Student: Which surface of ornithine carbamoyltransferase does this minibinder cover?

Tutor: A largely helical one, with hydrophobic patches beside polar and charged side chains. All the structures we discuss, and every gain, loss or tie, are computed estimates rather than measurements.

Student: The target sequence is MPITNHQLPKLKVVFLGEGNNVANSWILGAGILGLNLTICAPQGYEPDKKIYQEGKKIAQKTGAKITVSDNPQEAVKNADILYTDVWVSMSDEKKVDLEERRKIFQPYQLNTQLLNKAKPNCKVMHCLPAHRGEEITDEVMDGPNSIVFDQAENRLHLQKALLVQLLE

The starting binder is SEFRRRVLRRLRNLLREFLRIDARRYGDEEYPDFTDDDAGLREYLRYLSRRRPDEVPAILNVVSDLADIFLEFGADDD

Predicted starting complex, target first:
Amino acid sequence: MPITNHQLPKLKVVFLGEGNNVANSWILGAGILGLNLTICAPQGYEPDKKIYQEGKKIAQKTGAKITVSDNPQEAVKNADILYTDVWVSMSDEKKVDLEERRKIFQPYQLNTQLLNKAKPNCKVMHCLPAHRGEEITDEVMDGPNSIVFDQAENRLHLQKALLVQLLE
Amino acid sequence: SEFRRRVLRRLRNLLREFLRIDARRYGDEEYPDFTDDDAGLREYLRYLSRRRPDEVPAILNVVSDLADIFLEFGADDD
Repeated sequence: MPITNHQLPKLKVVFLGEGNNVANSWILGAGILGLNLTICAPQGYEPDKKIYQEGKKIAQKTGAKITVSDNPQEAVKNADILYTDVWVSMSDEKKVDLEERRKIFQPYQLNTQLLNKAKPNCKVMHCLPAHRGEEITDEVMDGPNSIVFDQAENRLHLQKALLVQLLE
Repeated sequence: SEFRRRVLRRLRNLLREFLRIDARRYGDEEYPDFTDDDAGLREYLRYLSRRRPDEVPAILNVVSDLADIFLEFGADDD
């Protein structure tokens, strides 16, 4: 498959946050593409075990390394990409103690301190929409490493083009 | 542009691989066998939208975000 060509370098991607459906999709995508992915999540918030094991099976075929960590300070070291998502989804807002959730996830905030441990040219991405000041700070989201706005623009164009192609 | 068409082709192929793995993982034997043709892929996306509506946005967003990685780190521009 042309997806796993030799032109894409072996990147280190770190997903900071809960092992949710977005993290699950990253696990599968990284496995397919041969990317090194760490899901960096608090204990009790790890990705789905079945999806994690499936991703590792795919990764054996492509040479990807897929891991889970609860230590963001170590996990982000030398990362090429830092990717994050909201700490509480809209569907969960009424089901969780928001203040407790914020305390649990605060060490996983994508801020300047964490970003400085990554590679100097690390790219910052977000699932979107973002809760500024929670999972990502204004300084990082608006900073020179962020491609979040390009990401949002490209998402609109690429998904429209893909769906038009498929629905024709 | 030729670059955009090349990115779209890679996106479509990645989406197919992603969805093949997803279908096997959930044991969707009722799902029509899809291969490289767009009609099968389209039918599975419609099926998935009805059965697991939260999964489709996550899959599409991640597939799009992987395309951004090709734009940032692709060999032709590095």

How do they meet?

Tutor: Binder helix 3 runs across the target's Trp26, Ile81 and Arg155. Helix 1 lies against the target's Leu28 and Ile32, and helix 2 reaches its Leu166. We compare each variant with the template, the best design so far.

Student: Is the L66P, F73Y variant an improvement for binding?

Tutor: No, it is predicted to be a step backward, with no reliable bound arrangement. In the template's helix 3, Leu66 contacts the target's Trp26, Gly29 and Leu33, and Phe73 its Pro9, Leu11, Ile81 and Lys123. Proline plausibly disrupts the helix, though neither substitution is tested alone.

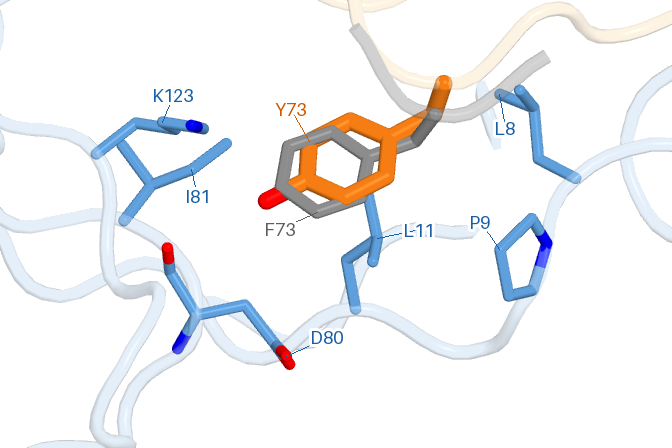
F73Y near target Pro9, Leu11, Ile81 and Lys123, with the old side chain gray, the new one orange and target residues blue. These views use one predicted model apiece and draw its polar contacts as dashes; the discussion ignores those that don't recur across predictions.

Student: Does E72R reduce affinity?

Tutor: No, it raises predicted affinity and enters the template. This helix 3 position gives up a salt bridge to the target's Lys123 but still touches its Ile147, while binder Asp68 settles against target Asn154. Those contacts hardly explain the gain, though arginine may suit the target's nearby Asp150.

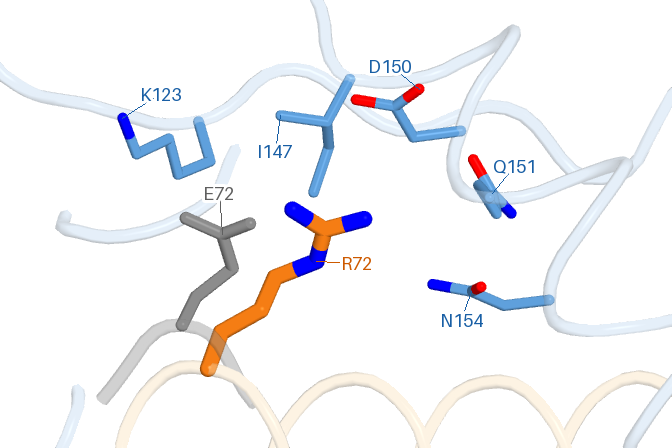
E72R near target Lys123, Ile147 and Asp150.

Student: If N61D were the only difference, would binding remain the same?

Tutor: Yes, it is expected to stay about level. Either side chain on helix 3 touches the target's Arg155 and hydrogen-bonds to its Gln159. Aspartate adds a salt bridge to Arg155, perhaps offset by the cost of shedding water around a charge.

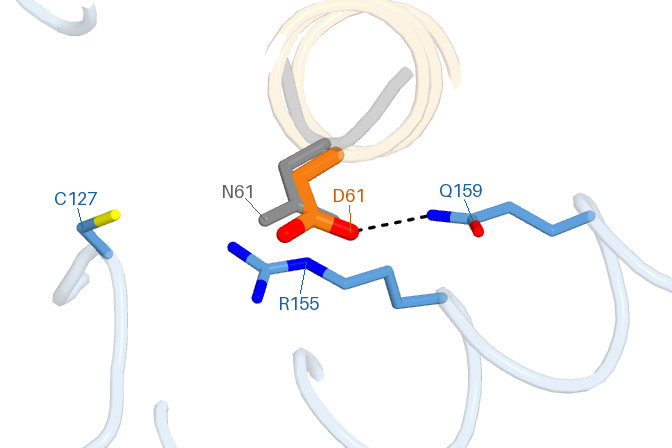
N61D near target Arg155 and Gln159.

Student: True or false: the R10H, V62L variant binds less tightly.

Tutor: False; predicted binding is roughly equal. On helix 1, histidine trades arginine's hydrogen bond to the target's Gln7 for contact with its Ile3. On helix 3, leucine keeps valine's contacts with target Ser25 and Trp26 but loses Val22.

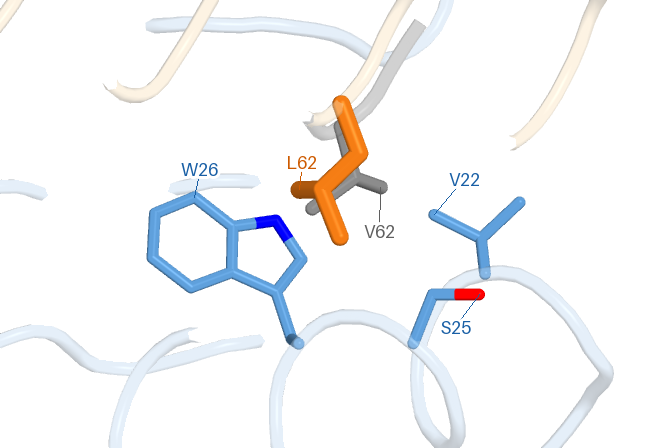
V62L near target Val22, Ser25 and Trp26.

Student: Are R42S and L60V together gain-of-affinity substitutions?

Tutor: No, computed affinity is essentially unchanged. Serine on helix 2 preserves the hydrogen bond to the backbone of target Leu166 but loses Leu167. On helix 3, valine rests against target Gln159, where leucine makes a backbone hydrogen bond.

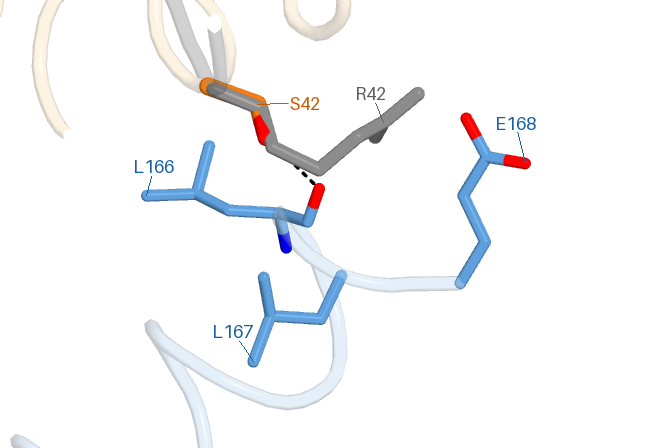
R42S near target Leu166 and Leu167.

Student: How do L66M and A75L affect the thermodynamic favourability of binding?

Tutor: It is predicted to be about unaffected. Methionine, also hydrophobic, covers the target's Trp26, Gly29 and Leu33 as leucine does. Binder loop residue 75 exchanges a backbone hydrogen bond with target Gln7 for contact with target Leu8.

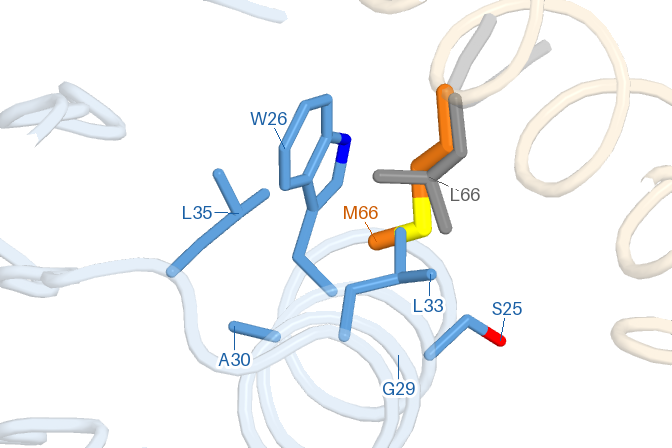
L66M near target Trp26, Gly29 and Leu33.

Student: Does the R4Y, D77N variant improve on the template?

Tutor: No, it is modelled as on par. Tyrosine on helix 1 only grazes the target's His157, Leu158 and Ala161, where arginine has no lasting contact. Binder loop residue 77 loses a faint contact with target Gln7. Both positions seem peripheral.

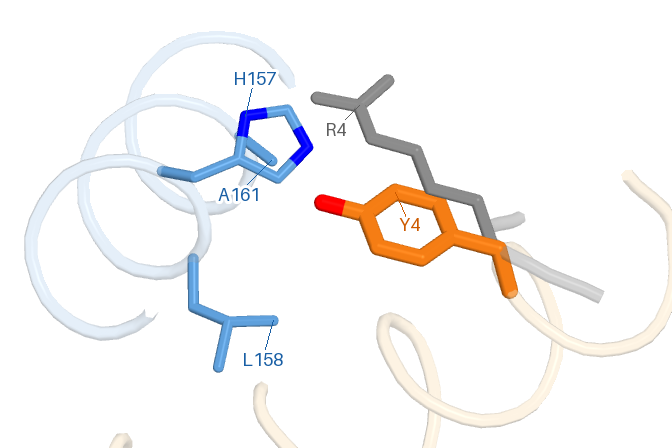
R4Y near target His157, Leu158 and Ala161.

Student: Do F18M and R25N reduce affinity?

Tutor: No, they raise predicted affinity, and both join the template. On helix 1, methionine keeps phenylalanine's contacts with the target's Ser25 and Leu28 but loses Gly29, while asparagine, like arginine, touches its Ile51. Binder Ala67 gains target Leu158 as binder Leu11 loses it. The contacts give no clear reason for the gain, and neither substitution can take sole credit.

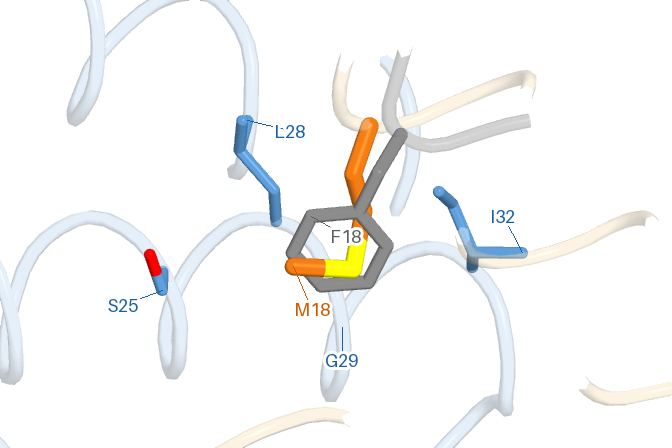
F18M near target Ser25, Leu28 and Gly29.

Student: With D68F as the only difference, would binding stay the same?

Tutor: Yes, roughly, by prediction. Aspartate on helix 3 hydrogen-bonds to the target's Asn154. Phenylalanine cannot, but spreads over its Met125, Ile147, Asp150, Gln151 and Asn154, and binder Arg72 gains a salt bridge to Asp150. Gains and losses may cancel.

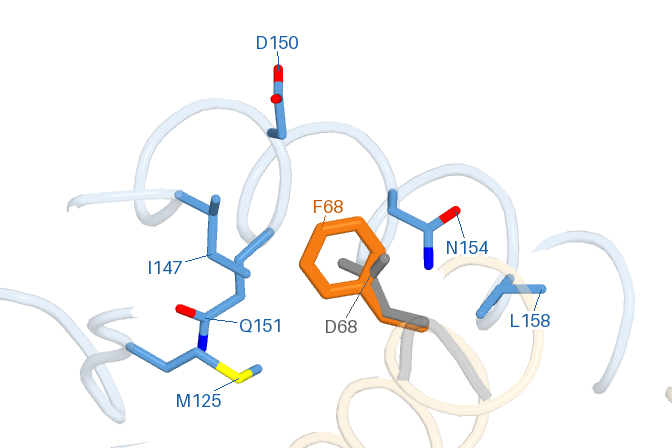
D68F near target Met125, Ile147, Asp150, Gln151 and Asn154.

Student: True or false: the D68F, D78Q variant binds less tightly.

Tutor: False; computed binding is again about equal. The ring makes the same trade, and the binder's last residue has no persistent target contact as either aspartate or glutamine.

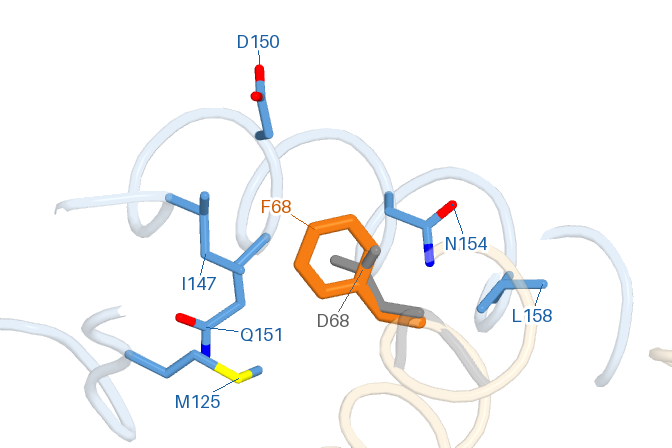
D68F near target Met125, Gln151 and Asn154.

Student: Do F3L and F70Y give a gain of affinity?

Tutor: No, predicted affinity holds level. Position 3 on helix 1 stays clear of the target. On helix 3, tyrosine keeps phenylalanine's contact with target Leu8 and swaps His6 for Ile3, so this edge seems to have room for a hydroxyl.

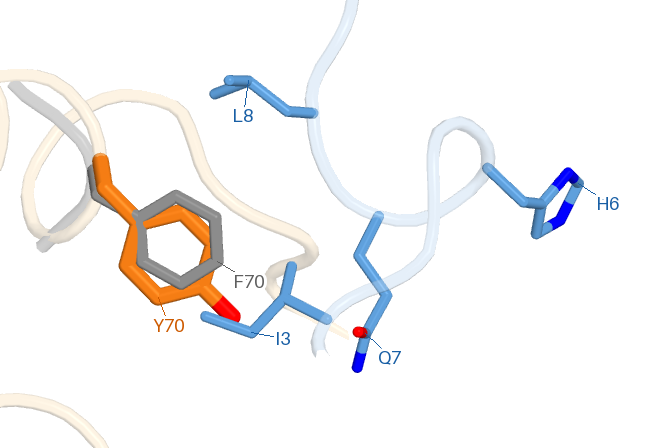
F70Y near target Ile3, His6 and Leu8.

Student: What do E55D and L66F do to the favourability of binding?

Tutor: It goes up in the prediction, and the template takes both helix 3 substitutions. Glutamate only brushes the target's Asn21, whereas the shorter aspartate hydrogen-bonds to it. Phenylalanine keeps the target's Trp26, Gly29 and Leu33 and also reaches Leu35, probably filling that hydrophobic pocket more fully. Binder Tyr26 also gains a hydrogen bond to target Asp48. Either substitution, or both, could be responsible.

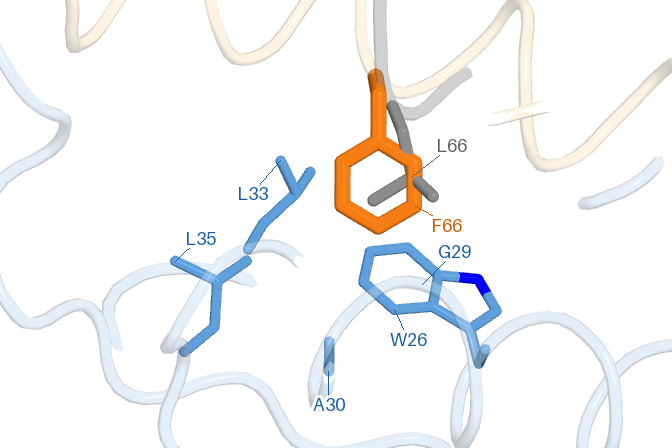
L66F near target Trp26, Gly29, Leu33 and Leu35.

Student: Is the D68F, F73Y variant an improvement?

Tutor: No, it is a predicted step backward. Phe68 again sacrifices the hydrogen bond to target Asn154. Tyr73 keeps the target's Pro9, Leu11 and Ile81 but loses Lys123. Binder Arg72 loses its salt bridge to target Asp150 and sits near the like-charged Lys123, which may contribute.

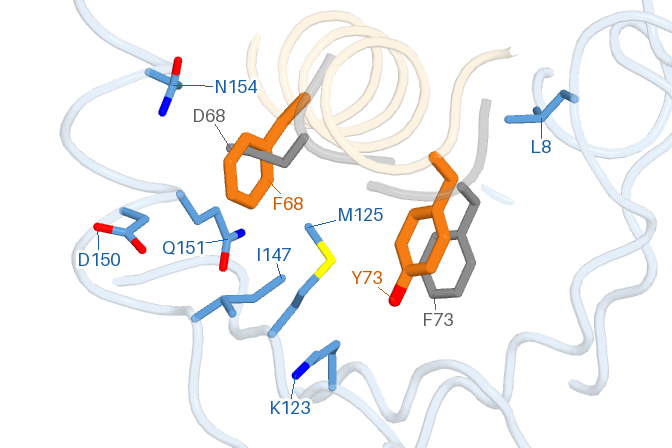
F73Y and D68F near target Lys123, Asp150 and Asn154.

Student: Do S64A and D68F reduce affinity?

Tutor: Yes, they lower predicted affinity. On helix 3, alanine keeps the target's Arg155 but loses serine's contact with Leu158 and hydrogen bond to Gln159. With Phe68 also dropping the bond to target Asn154, we cannot apportion the loss.

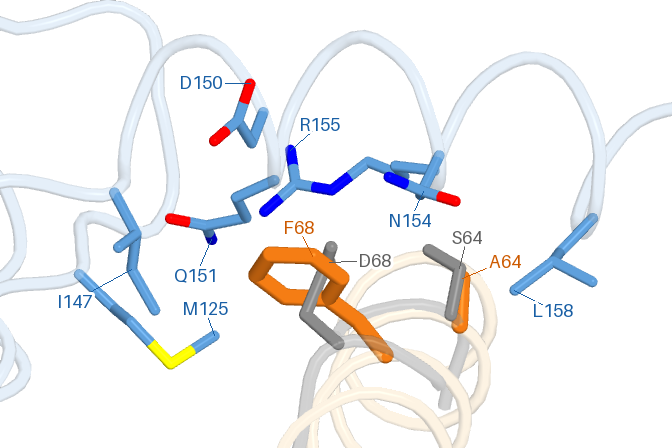
D68F and S64A near target Asn154, Arg155 and Leu158.

Student: If D55T and V63I were the only differences, would binding remain the same?

Tutor: No, it is expected to fall sharply. Threonine loses the hydrogen bond to target Asn21, binder Asp54 loses its backbone bond there, and binder Ala58 leaves target Asn21 and Val22. Residue 63, also on helix 3, only skims target Leu162 either way. The start of the helix appears to come loose, though either substitution could cause that.

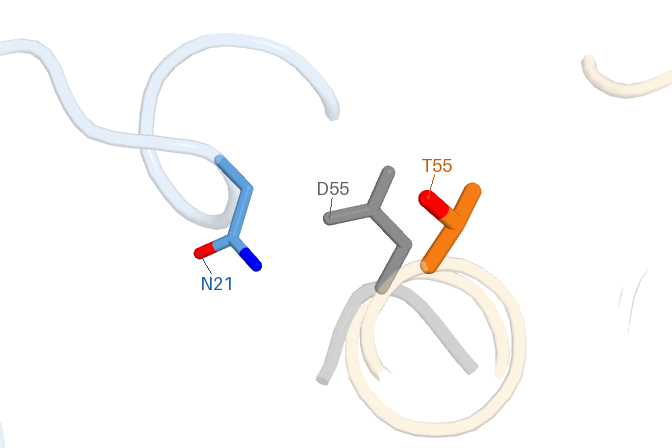
D55T near target Asn21.

Student: True or false: D68F alone on this template binds less tightly.

Tutor: True, it is now predicted to bind less tightly. The ring again replaces the hydrogen bond to target Asn154 with broader contact, but binder Tyr26 also leaves target Asp48 and Ile51. Since D68F is neutral on the earlier template, its cost seems to depend on context. It might also account for the losses seen alongside F73Y and S64A.

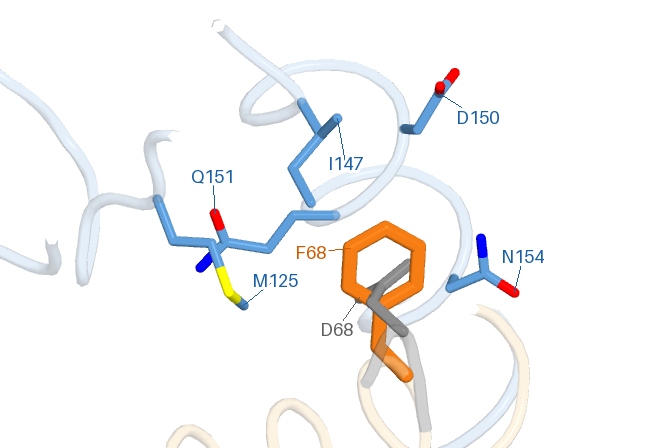
D68F near target Ile147, Gln151 and Asn154.

Student: Is D22E a gain-of-affinity substitution?

Tutor: No, it reduces computed affinity. Aspartate on helix 1 has no stable target contact, while glutamate reaches the target's Leu28. That puts a charge beside a hydrophobic side chain, and binder Tyr26 again loses target Asp48 and Ile51. Either effect could be costly.

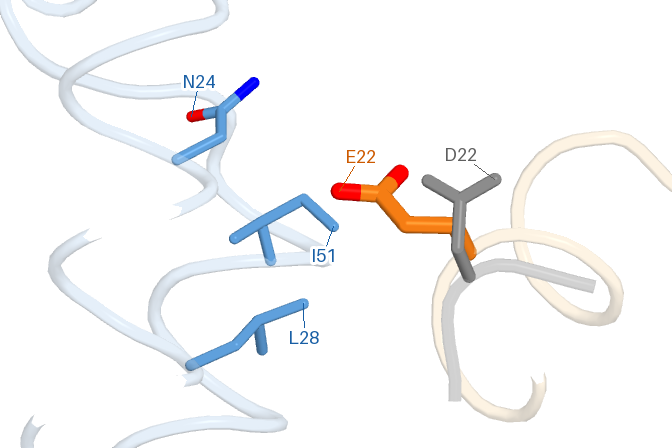
D22E near target Asn24, Leu28 and Ile51.

Student: Which design is best overall?

Tutor: The one carrying F18M, R25N, E55D, L66F and E72R, predicted to bind far better than the start, with a confidently modelled interface.

Its sequence is SEFRRRVLRRLRNLLREMLRIDARNYGDEEYPDFTDDDAGLREYLRYLSRRRPDDVPAILNVVSDFADIFLRFGADDD

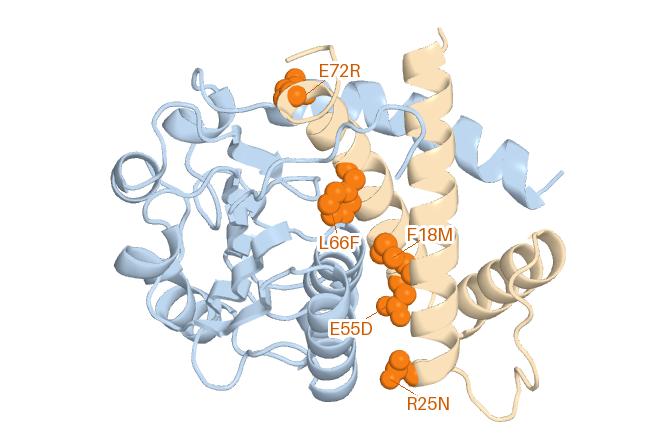
The final complex, with the target pale blue, the binder pale orange and side chains that differ from the start as orange spheres.

Student: What does this target want from a binder?

Tutor: The predictions favor an intact helix 3, with hydrophobic Val62, Phe66, Ile69, Phe70 and Phe73 covering the target's Leu8, Trp26, Leu33 and Ile81. Its polar positions supply hydrogen bonds and salt bridges: binder Asp55 to target Asn21, Asn61 and Ser64 to Gln159, Asp65 to Arg155, Asp68 to Asn154, and Arg72 to Asp150. Some of these, including Asp65 and Ile69, are never varied, so only their contacts support them.

On helix 1, the predictions favor Met18 together with Asn25, and keeping Tyr26 against target Asp48. They disfavor Glu22, Phe68 in the final context, and the pairs L66P with F73Y and, especially, D55T with V63I. Extra contact alone is not enough, particularly when it costs a hydrogen bond.